# Nanobody changes against a Dabb family protein from Pseudonocardia sp.

Target sequence: MIQHMVMMKFAASADAAQRAECVRRMAALPEQIDFLKDYDVGVDELNIATSWDVGMLIRFESMEQLTEFRDHPAHRSAQQYSMPYIASMASVDFELASAPAH

Starting nanobody (both chains are numbered sequentially): QVQLVESGGGLVQAGDSLRLSCAASGRHFRNYAMGWFRQALGKEREFVAVILGVTGTTYYTDSVKGRFTISRDNAKNTVYLQMNSLKPEDTAVYYCARINAPDISELSRPENVSYWGQGTQVTVSS

Computed backbone of the complex, before any changes:
């Protein structure tokens, strides 16, 4: 099980409608990419100096599935749309303990 | 399989209020744009309102602005349409919709609806 975490900050030039459309496209990916099951997108609600604007938490069964996600046409399309409106992006990817809890 | 089930339709008088509900099944409800369309007898389905997932941004057709309010409860996988100051021209079958449009300007197009509900009748007498 791979945990994929992303944080993004919008460019100052991105208005509210542009930001909403970026988030809408990111949020809709599970309809187009059927292996996305643990897929969370959220906008920041705390609004403090250390806050970023958007967060994503995605779990993949394997590194192969993560690669399939990154290369997926739907993901690339959403990324291409968002690119002029994103000032900063950070990510981290790490393995989770995969044993089922009993 | 996504299923959308509307409720709350009925017969009311002009000026009355109604609240429609739509219970959705399936994963990621919180992520998806949800909307209401309506179809009057002999007419095409027309856009009424949409609420985006995550951001909660709303859009309305001009004829309902200020009278109708779309909202959602993500904990209950439910979307609502509060309809105030109802008019005879609001008489229609109201359909819940899950929308996946390629662009925000196309959210109002019926061809971008991924899943439809079965509809609930709203009748407003004068």
């Amino acid at each position: 099980m791979i945990q994929h975490m992303v944080m993004m900050k919008f460019a100052a030039s991105a208005d509210a409608a542009q930001r909403a459309e970026c988030v809408r496209r990111m949020a809709a990916l599970p309809e187009q990419i059927d292996f996305l099951k643990d897929y969370d997108v959220g906008v920041d609600e705390l609004n403090i100096a250390t806050s970023w604007d958007v967060g994503m938490l995605i779990r993949f069964e394997s590194m192969e599935q993560l690669t399939e996600f990154r290369d997926h046409p739907a993901h690339r399309s959403a990324q291409q749309y968002s690119m002029p409106y994103i000032a900063s992006m950070a990510s981290v990817d790490f393995e989770l303990a995969s044993a089922p809890a009993h | 399989q996504v299923q959308l089930v509307e409720s709350g339709g009925g017969l009311v008088q002009a000026g009355d209020s109604l609240r429609l509900s739509c219970a959705a099944s399936g994963r990621h409800f919180r992520n998806y744009a949800m909307g209401w369309f309506r179809q009057a007898l002999g007419k095409e389905r027309e856009f009424v309102a949409v609420i985006l997932g995550v951001t909660g941004t709303t859009y309305y057709t001009d004829s309902v602005k200020g009278r109708f309010t779309i909202s959602r409860d993500n904990a209950k996988n439910t979307v609502y349409l509060q309809m105030n100051s109802l008019k005879p021209e609001d008489t229609a079958v109201y359909y819940c919709a899950r929308i996946n449009a390629p662009d925000i300007s196309e959210l109002s197009r019926p061809e971008n609806v991924s899943y439809w509900g079965q509809g609930t009748q709203v009748t407003v007498s004068s």

Every structure and binding outcome here is a computational prediction, and none has been measured.

## 1. Binder positions 28, 100 and 103

With His28Phe in CDR1 and Asn100Gln and Asp103Ser in CDR3, the mutant scores below the starting design, which remains the current lead. Originally, His28 lies against target Pro30, Lys37 and Tyr39, Asn100 against target Glu31, and Asp103 pairs with target Arg25. The mutant has no reliable pose, leaving the cause unresolved.

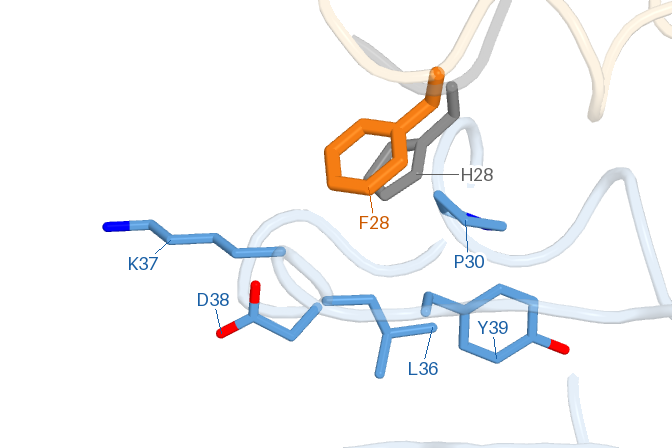
His28Phe overlaid on the earlier pose near target Pro30, Lys37 and Tyr39, with the old side chain gray, the new orange and the target blue. Here and below, any dashes link polar atoms that lie close in one sampled model; the description keeps to bonds found in a majority of the models.

## 2. Binder position 54

Val54Ile in CDR2 scores level with the current lead and is not kept. The longer side chain retains target Val23 and Gly42 and trades Val41 for Ala27, suggesting that this nonpolar patch accommodates an extra carbon without rewarding it.

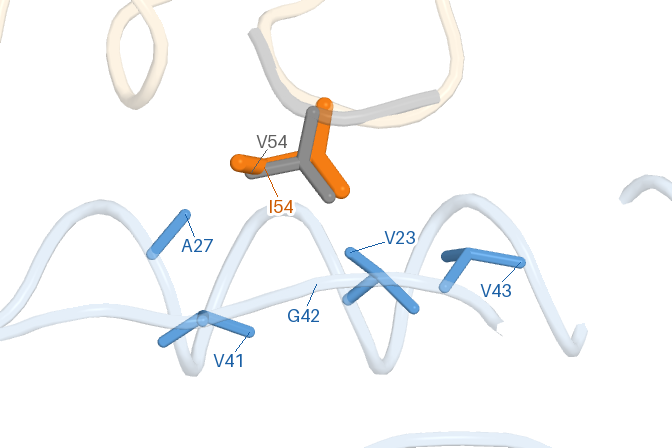
Val54Ile beside target Val23, Ala27, Val41 and Gly42.

## 3. Binder position 103

Asp103Ser alone underperforms in silico and is dropped. Serine removes a possible repulsion from target Glu21 but cannot form the salt bridge to target Arg25. The pose is uncertain, though that bridge may matter in this version of the interface.

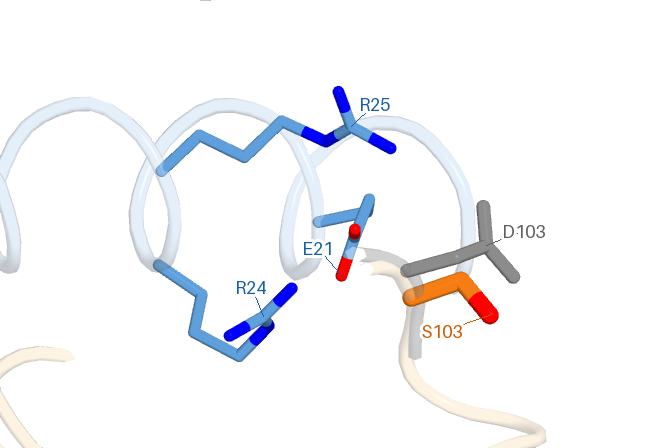
Asp103Ser near target Glu21, Arg24 and Arg25.

## 4. Binder position 56

Gly56Arg in CDR2 outperforms the starting design in silico and becomes the current lead. Neither residue touches the target consistently, so contacts do not explain the gain.

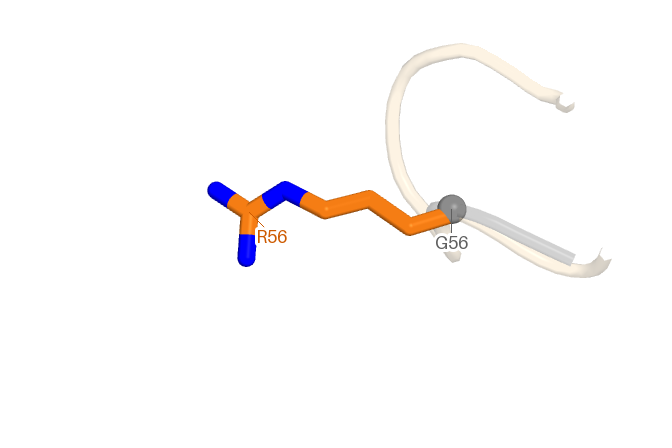
Gly56Arg, with no target residue close enough to draw.

## 5. Binder positions 27, 104 and 107

Combining Arg27Phe, Ile104Leu and Leu107Asn puts the mutant far below the current lead, and it is discarded. Phenylalanine cannot reproduce Arg27's salt bridge to target Asp38, while the CDR3 changes alter side chains resting on target Glu21 and Arg24. No dependable pose emerges to separate these effects.

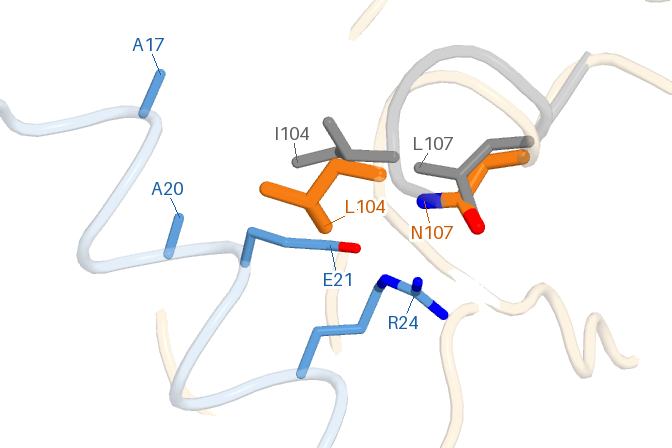
Ile104Leu and Leu107Asn overlaid on the earlier pose near target Glu21 and Arg24.

## 6. Binder positions 28, 54 and 104

His28Tyr, Val54Ala and Ile104Leu together underperform heavily in silico and are set aside. Alanine offers less surface to target Val23, Val41, Gly42 and Val43, tyrosine adds bulk by target Pro30, and leucine shifts a branch beside target Glu21. With the pose unsettled, any could contribute.

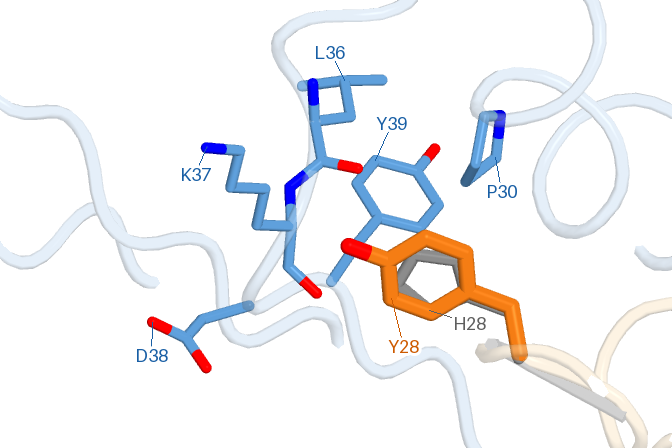
His28Tyr overlaid on the earlier pose near target Pro30, Lys37 and Tyr39.

## 7. Binder positions 32, 54 and 114

The mutant carrying Tyr32Phe, Val54Thr and Ser114Met scores far below the current lead and is dropped. Binder Tyr32 and Ser114 both hydrogen-bond to target Glu31, and their replacements lack hydroxyls, while threonine brings one to a nonpolar patch. These are possible costs, but the mutant's placement is unreliable.

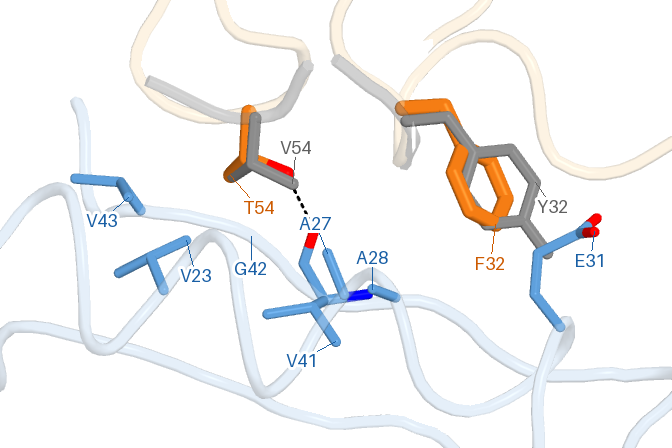
Val54Thr and Tyr32Phe near target Val23, Glu31 and Val41.

## 8. Binder position 100

Asn100Gln by itself scores below the current lead and is not adopted. Both amides rest against target Glu31, so the contacts offer no clear reason why the longer one fares worse.

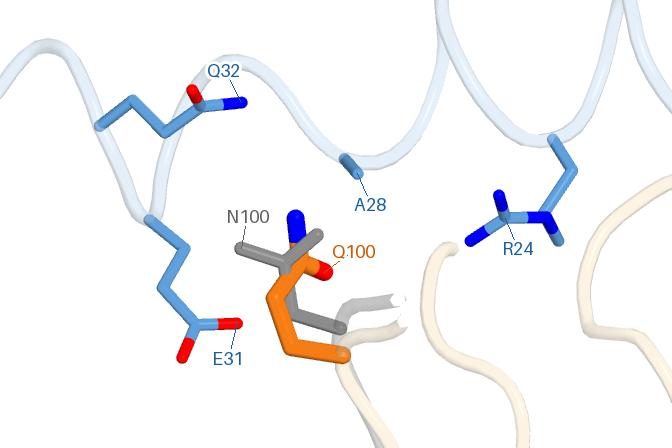
Asn100Gln near target Arg24, Ala28 and Glu31.

## 9. Binder positions 32, 104 and 114

Tyr32Lys, Ile104Thr and Ser114Asp yield a mutant that underperforms badly in silico and is discarded. It gives up an aromatic ring against target Ala28 and Glu31, shrinks the side chain on target Glu21, and replaces a hydrogen-bonding partner of Glu31 with an acid. Lost packing or repulsion is plausible, though no trustworthy pose confirms either.

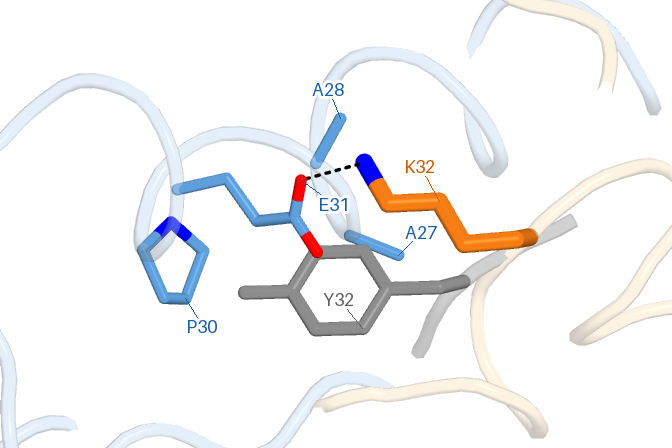
Tyr32Lys near target Ala27, Ala28 and Glu31.

## 10. Binder positions 28, 30 and 57

With His28Phe, Arg30Tyr and Thr57Ala, the score falls far below the current lead, which stands. Binder Arg30 hydrogen-bonds to the backbone of target Val41, and His28 to that of target Lys37, whereas Thr57 only grazes target Ala20. Both bonds are at risk, but the pose is too uncertain to assign blame.

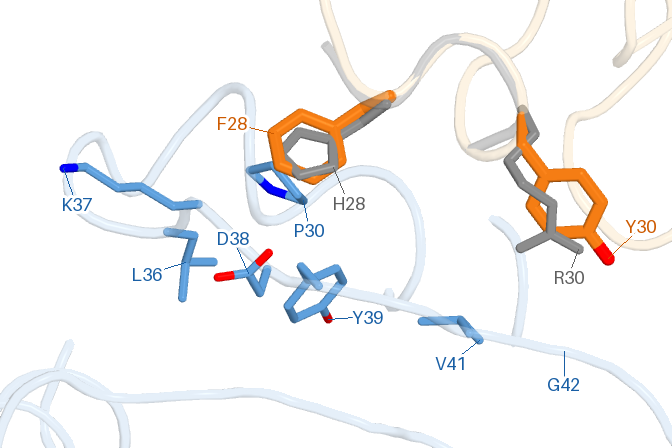
His28Phe and Arg30Tyr near target Pro30, Lys37, Tyr39 and Val41.

## 11. Binder positions 28, 33 and 98

His28Phe and Ala33Asp in CDR1, with Arg98Lys in CDR3, outperform the current lead by a wide margin in silico, and this mutant takes its place. Where alanine made no steady contact, Asp33 forms a salt bridge with Arg24 on a target helix. Phe28 keeps the packing on target Pro30, Lys37 and Tyr39 without histidine's hydrogen bond, and Lys98 preserves the bridge to target Glu31.

Binder Pro102 gains a backbone hydrogen bond to target Arg24, and Ile104 reaches target Ala20. Binder Tyr32 loses target Ala28 and its hydrogen bond to Glu31, from which Asn100 also withdraws. The new charge pair is an appealing explanation, but none of the three changes is tested alone.

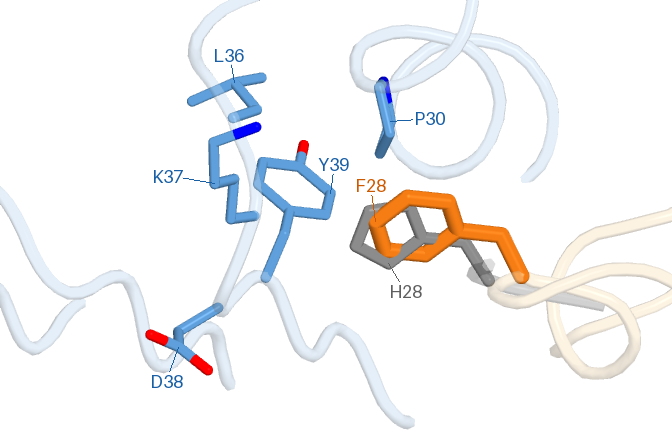
His28Phe beside target Pro30, Lys37 and Tyr39.

## 12. Binder positions 27, 28 and 104

Arg27Ile, Phe28Thr and Ile104Val score far below the current lead and are not retained. Both CDR1 positions lose steady contact with the target around Lys37, and Val104 holds target Glu21 but not Ala20. Binder Leu107 gains packing on target Arg24, while Asn31 and Pro102 each lose a hydrogen bond. The looser CDR1 probably contributes.

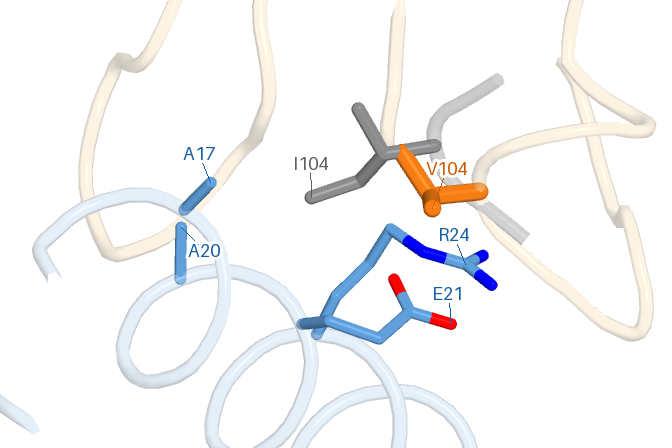
Ile104Val near target Ala20 and Glu21.

## 13. Binder positions 32, 98 and 100

The Tyr32Phe, Lys98Arg and Asn100Gly mutant underperforms sharply in silico and is dropped. Phe32 and Arg98 still engage target Glu31, glycine loses a marginal contact there, and binder Arg27's bridge to target Asp38 disappears. These modest differences do not readily explain so large a fall.

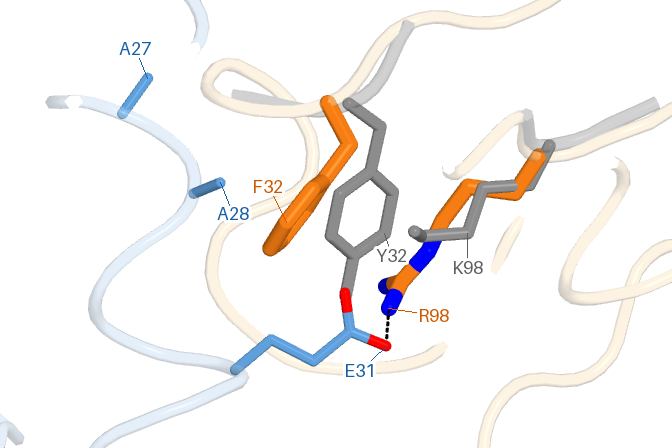
Tyr32Phe and Lys98Arg near target Ala28 and Glu31.

## 14. Binder position 108

Ser108Asp in CDR3 roughly matches the current lead and is not kept. Neither side chain has a steady target contact, so the added charge appears to find no partner.

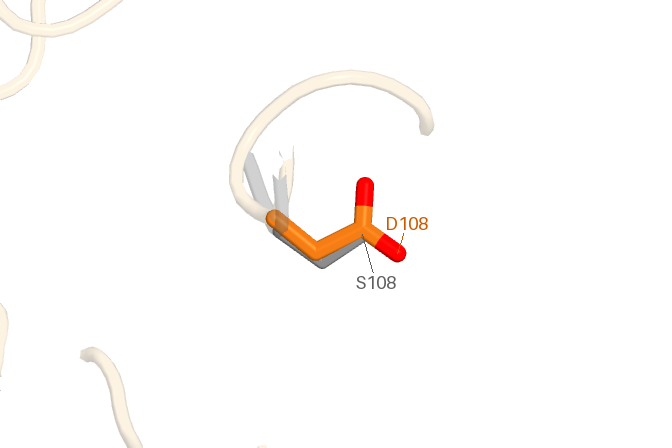
Ser108Asp, with no target residue within drawing range.

## 15. Binder positions 33, 52 and 101

Together, Asp33Glu, Leu52Gly and Ala101Thr score far below the current lead and are discarded. All three original residues meet target Arg24, through a salt bridge, packing and a backbone hydrogen bond respectively. Lengthening the acid, removing the leucine side chain and enlarging the alanine may disrupt that fit, although no reliable pose shows how.

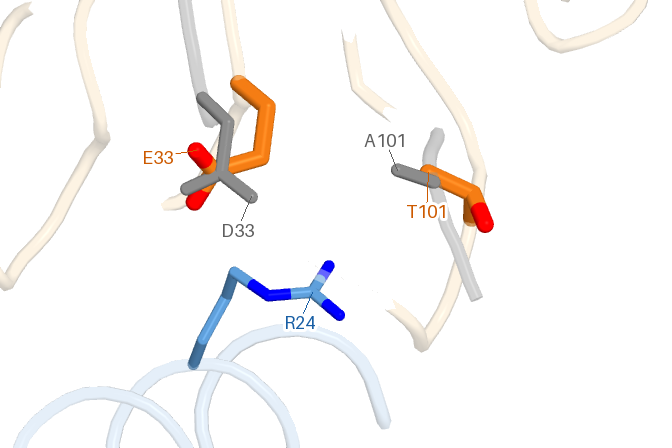
Asp33Glu and Ala101Thr around target Arg24.

## 16. Binder positions 32, 98 and 104

Tyr32Phe, Lys98Arg and Ile104Glu leave the mutant far below the current lead, which stays. Glutamate replaces a nonpolar contact with target Ala20 and Glu21 and could repel the latter, but the pose is doubtful. The other two changes, beside target Glu31, also featured in mutant 13's steep fall.

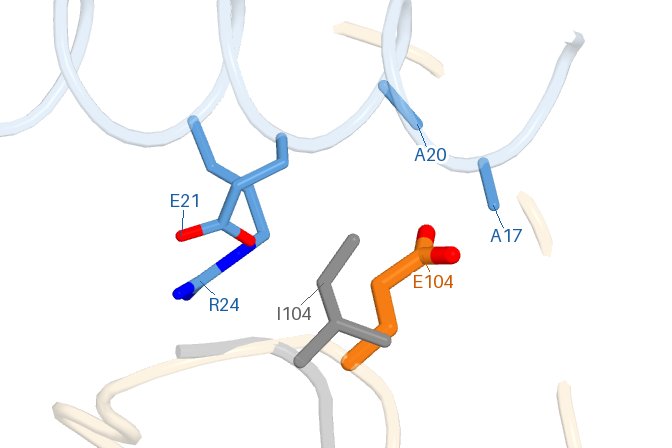
Ile104Glu near target Ala20 and Glu21.

## 17. Binder positions 27, 103 and 105

Arg27His, Asp103Ser and Ser105Glu score above the current lead, and all three are carried forward. His27 keeps the hydrogen bond to target Lys37's backbone but loses the packing there and the bridge to target Asp38. Glu105 sits near target Glu21, a like charge, so the contacts do not explain the gain. Unlike in mutant 3, Asp103 is already only brushing target Arg25, which may make serine tolerable here.

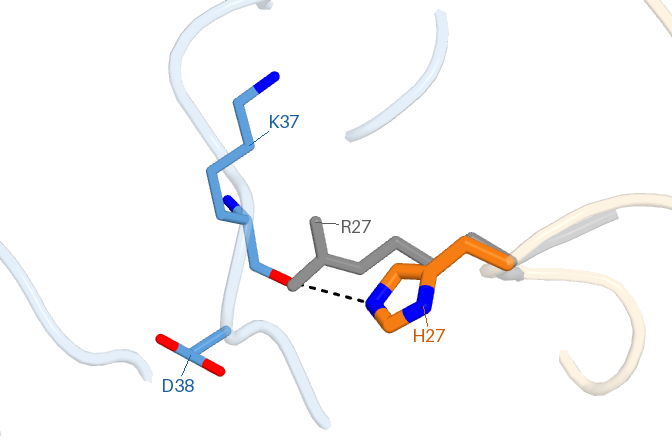
Arg27His beside target Lys37 and Asp38.

## 18. Binder position 108

Ser108Asp, tried on the updated lead, again scores about level and is left out. The position still makes no steady target contact.

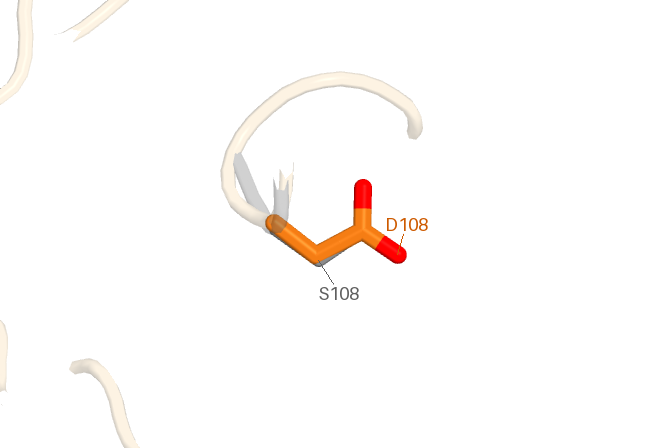
Ser108Asp, with no target residue near enough to show.

## The final design and what the target favors

Mutant 17 is the best overall, carrying Arg27His, His28Phe, Ala33Asp, Gly56Arg, Arg98Lys, Asp103Ser and Ser105Glu. It scores far above the starting design, with a confidently predicted interface.

Final sequence: QVQLVESGGGLVQAGDSLRLSCAASGHFFRNYDMGWFRQALGKEREFVAVILGVTRTTYYTDSVKGRFTISRDNAKNTVYLQMNSLKPEDTAVYYCAKINAPSIEELSRPENVSYWGQGTQVTVSS

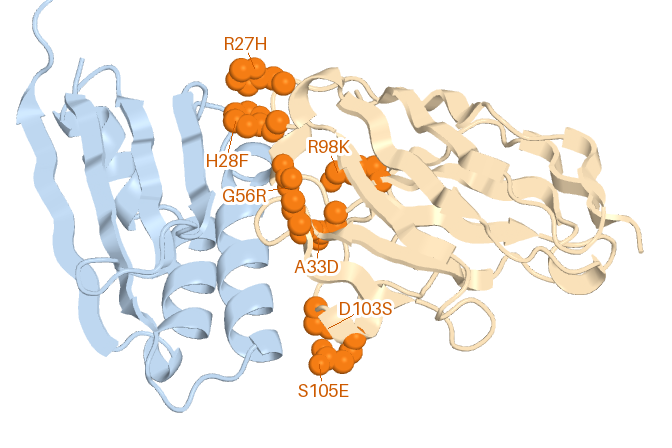
The final complex, with the target pale blue, the binder pale orange and side chains that differ from the start as orange spheres.

The predictions favor surrounding target Arg24 with a short acid at binder position 33, leucine at 52 and backbone hydrogen bonds from 101 and 102. Target Glu31 suits a positive charge at binder 98, preferably lysine in this context, with Tyr32 alongside.

Nonpolar contacts complete the modelled interface: binder Phe28 on target Pro30, Lys37 and Tyr39, valine or isoleucine at 54 near target Val23, and Ile104 on target Ala20 and Glu21. Binder His27 and Asn31 add hydrogen bonds to the target backbone. Arginine is favored at binder 56 despite making no steady contact.

The predictions argue against glutamine at binder 100 and against removing Asp103 while it pairs with target Arg25. They also discourage shrinking binder residues 28, 52, 54 or 104, or replacing Tyr32, although that evidence comes only from combined changes.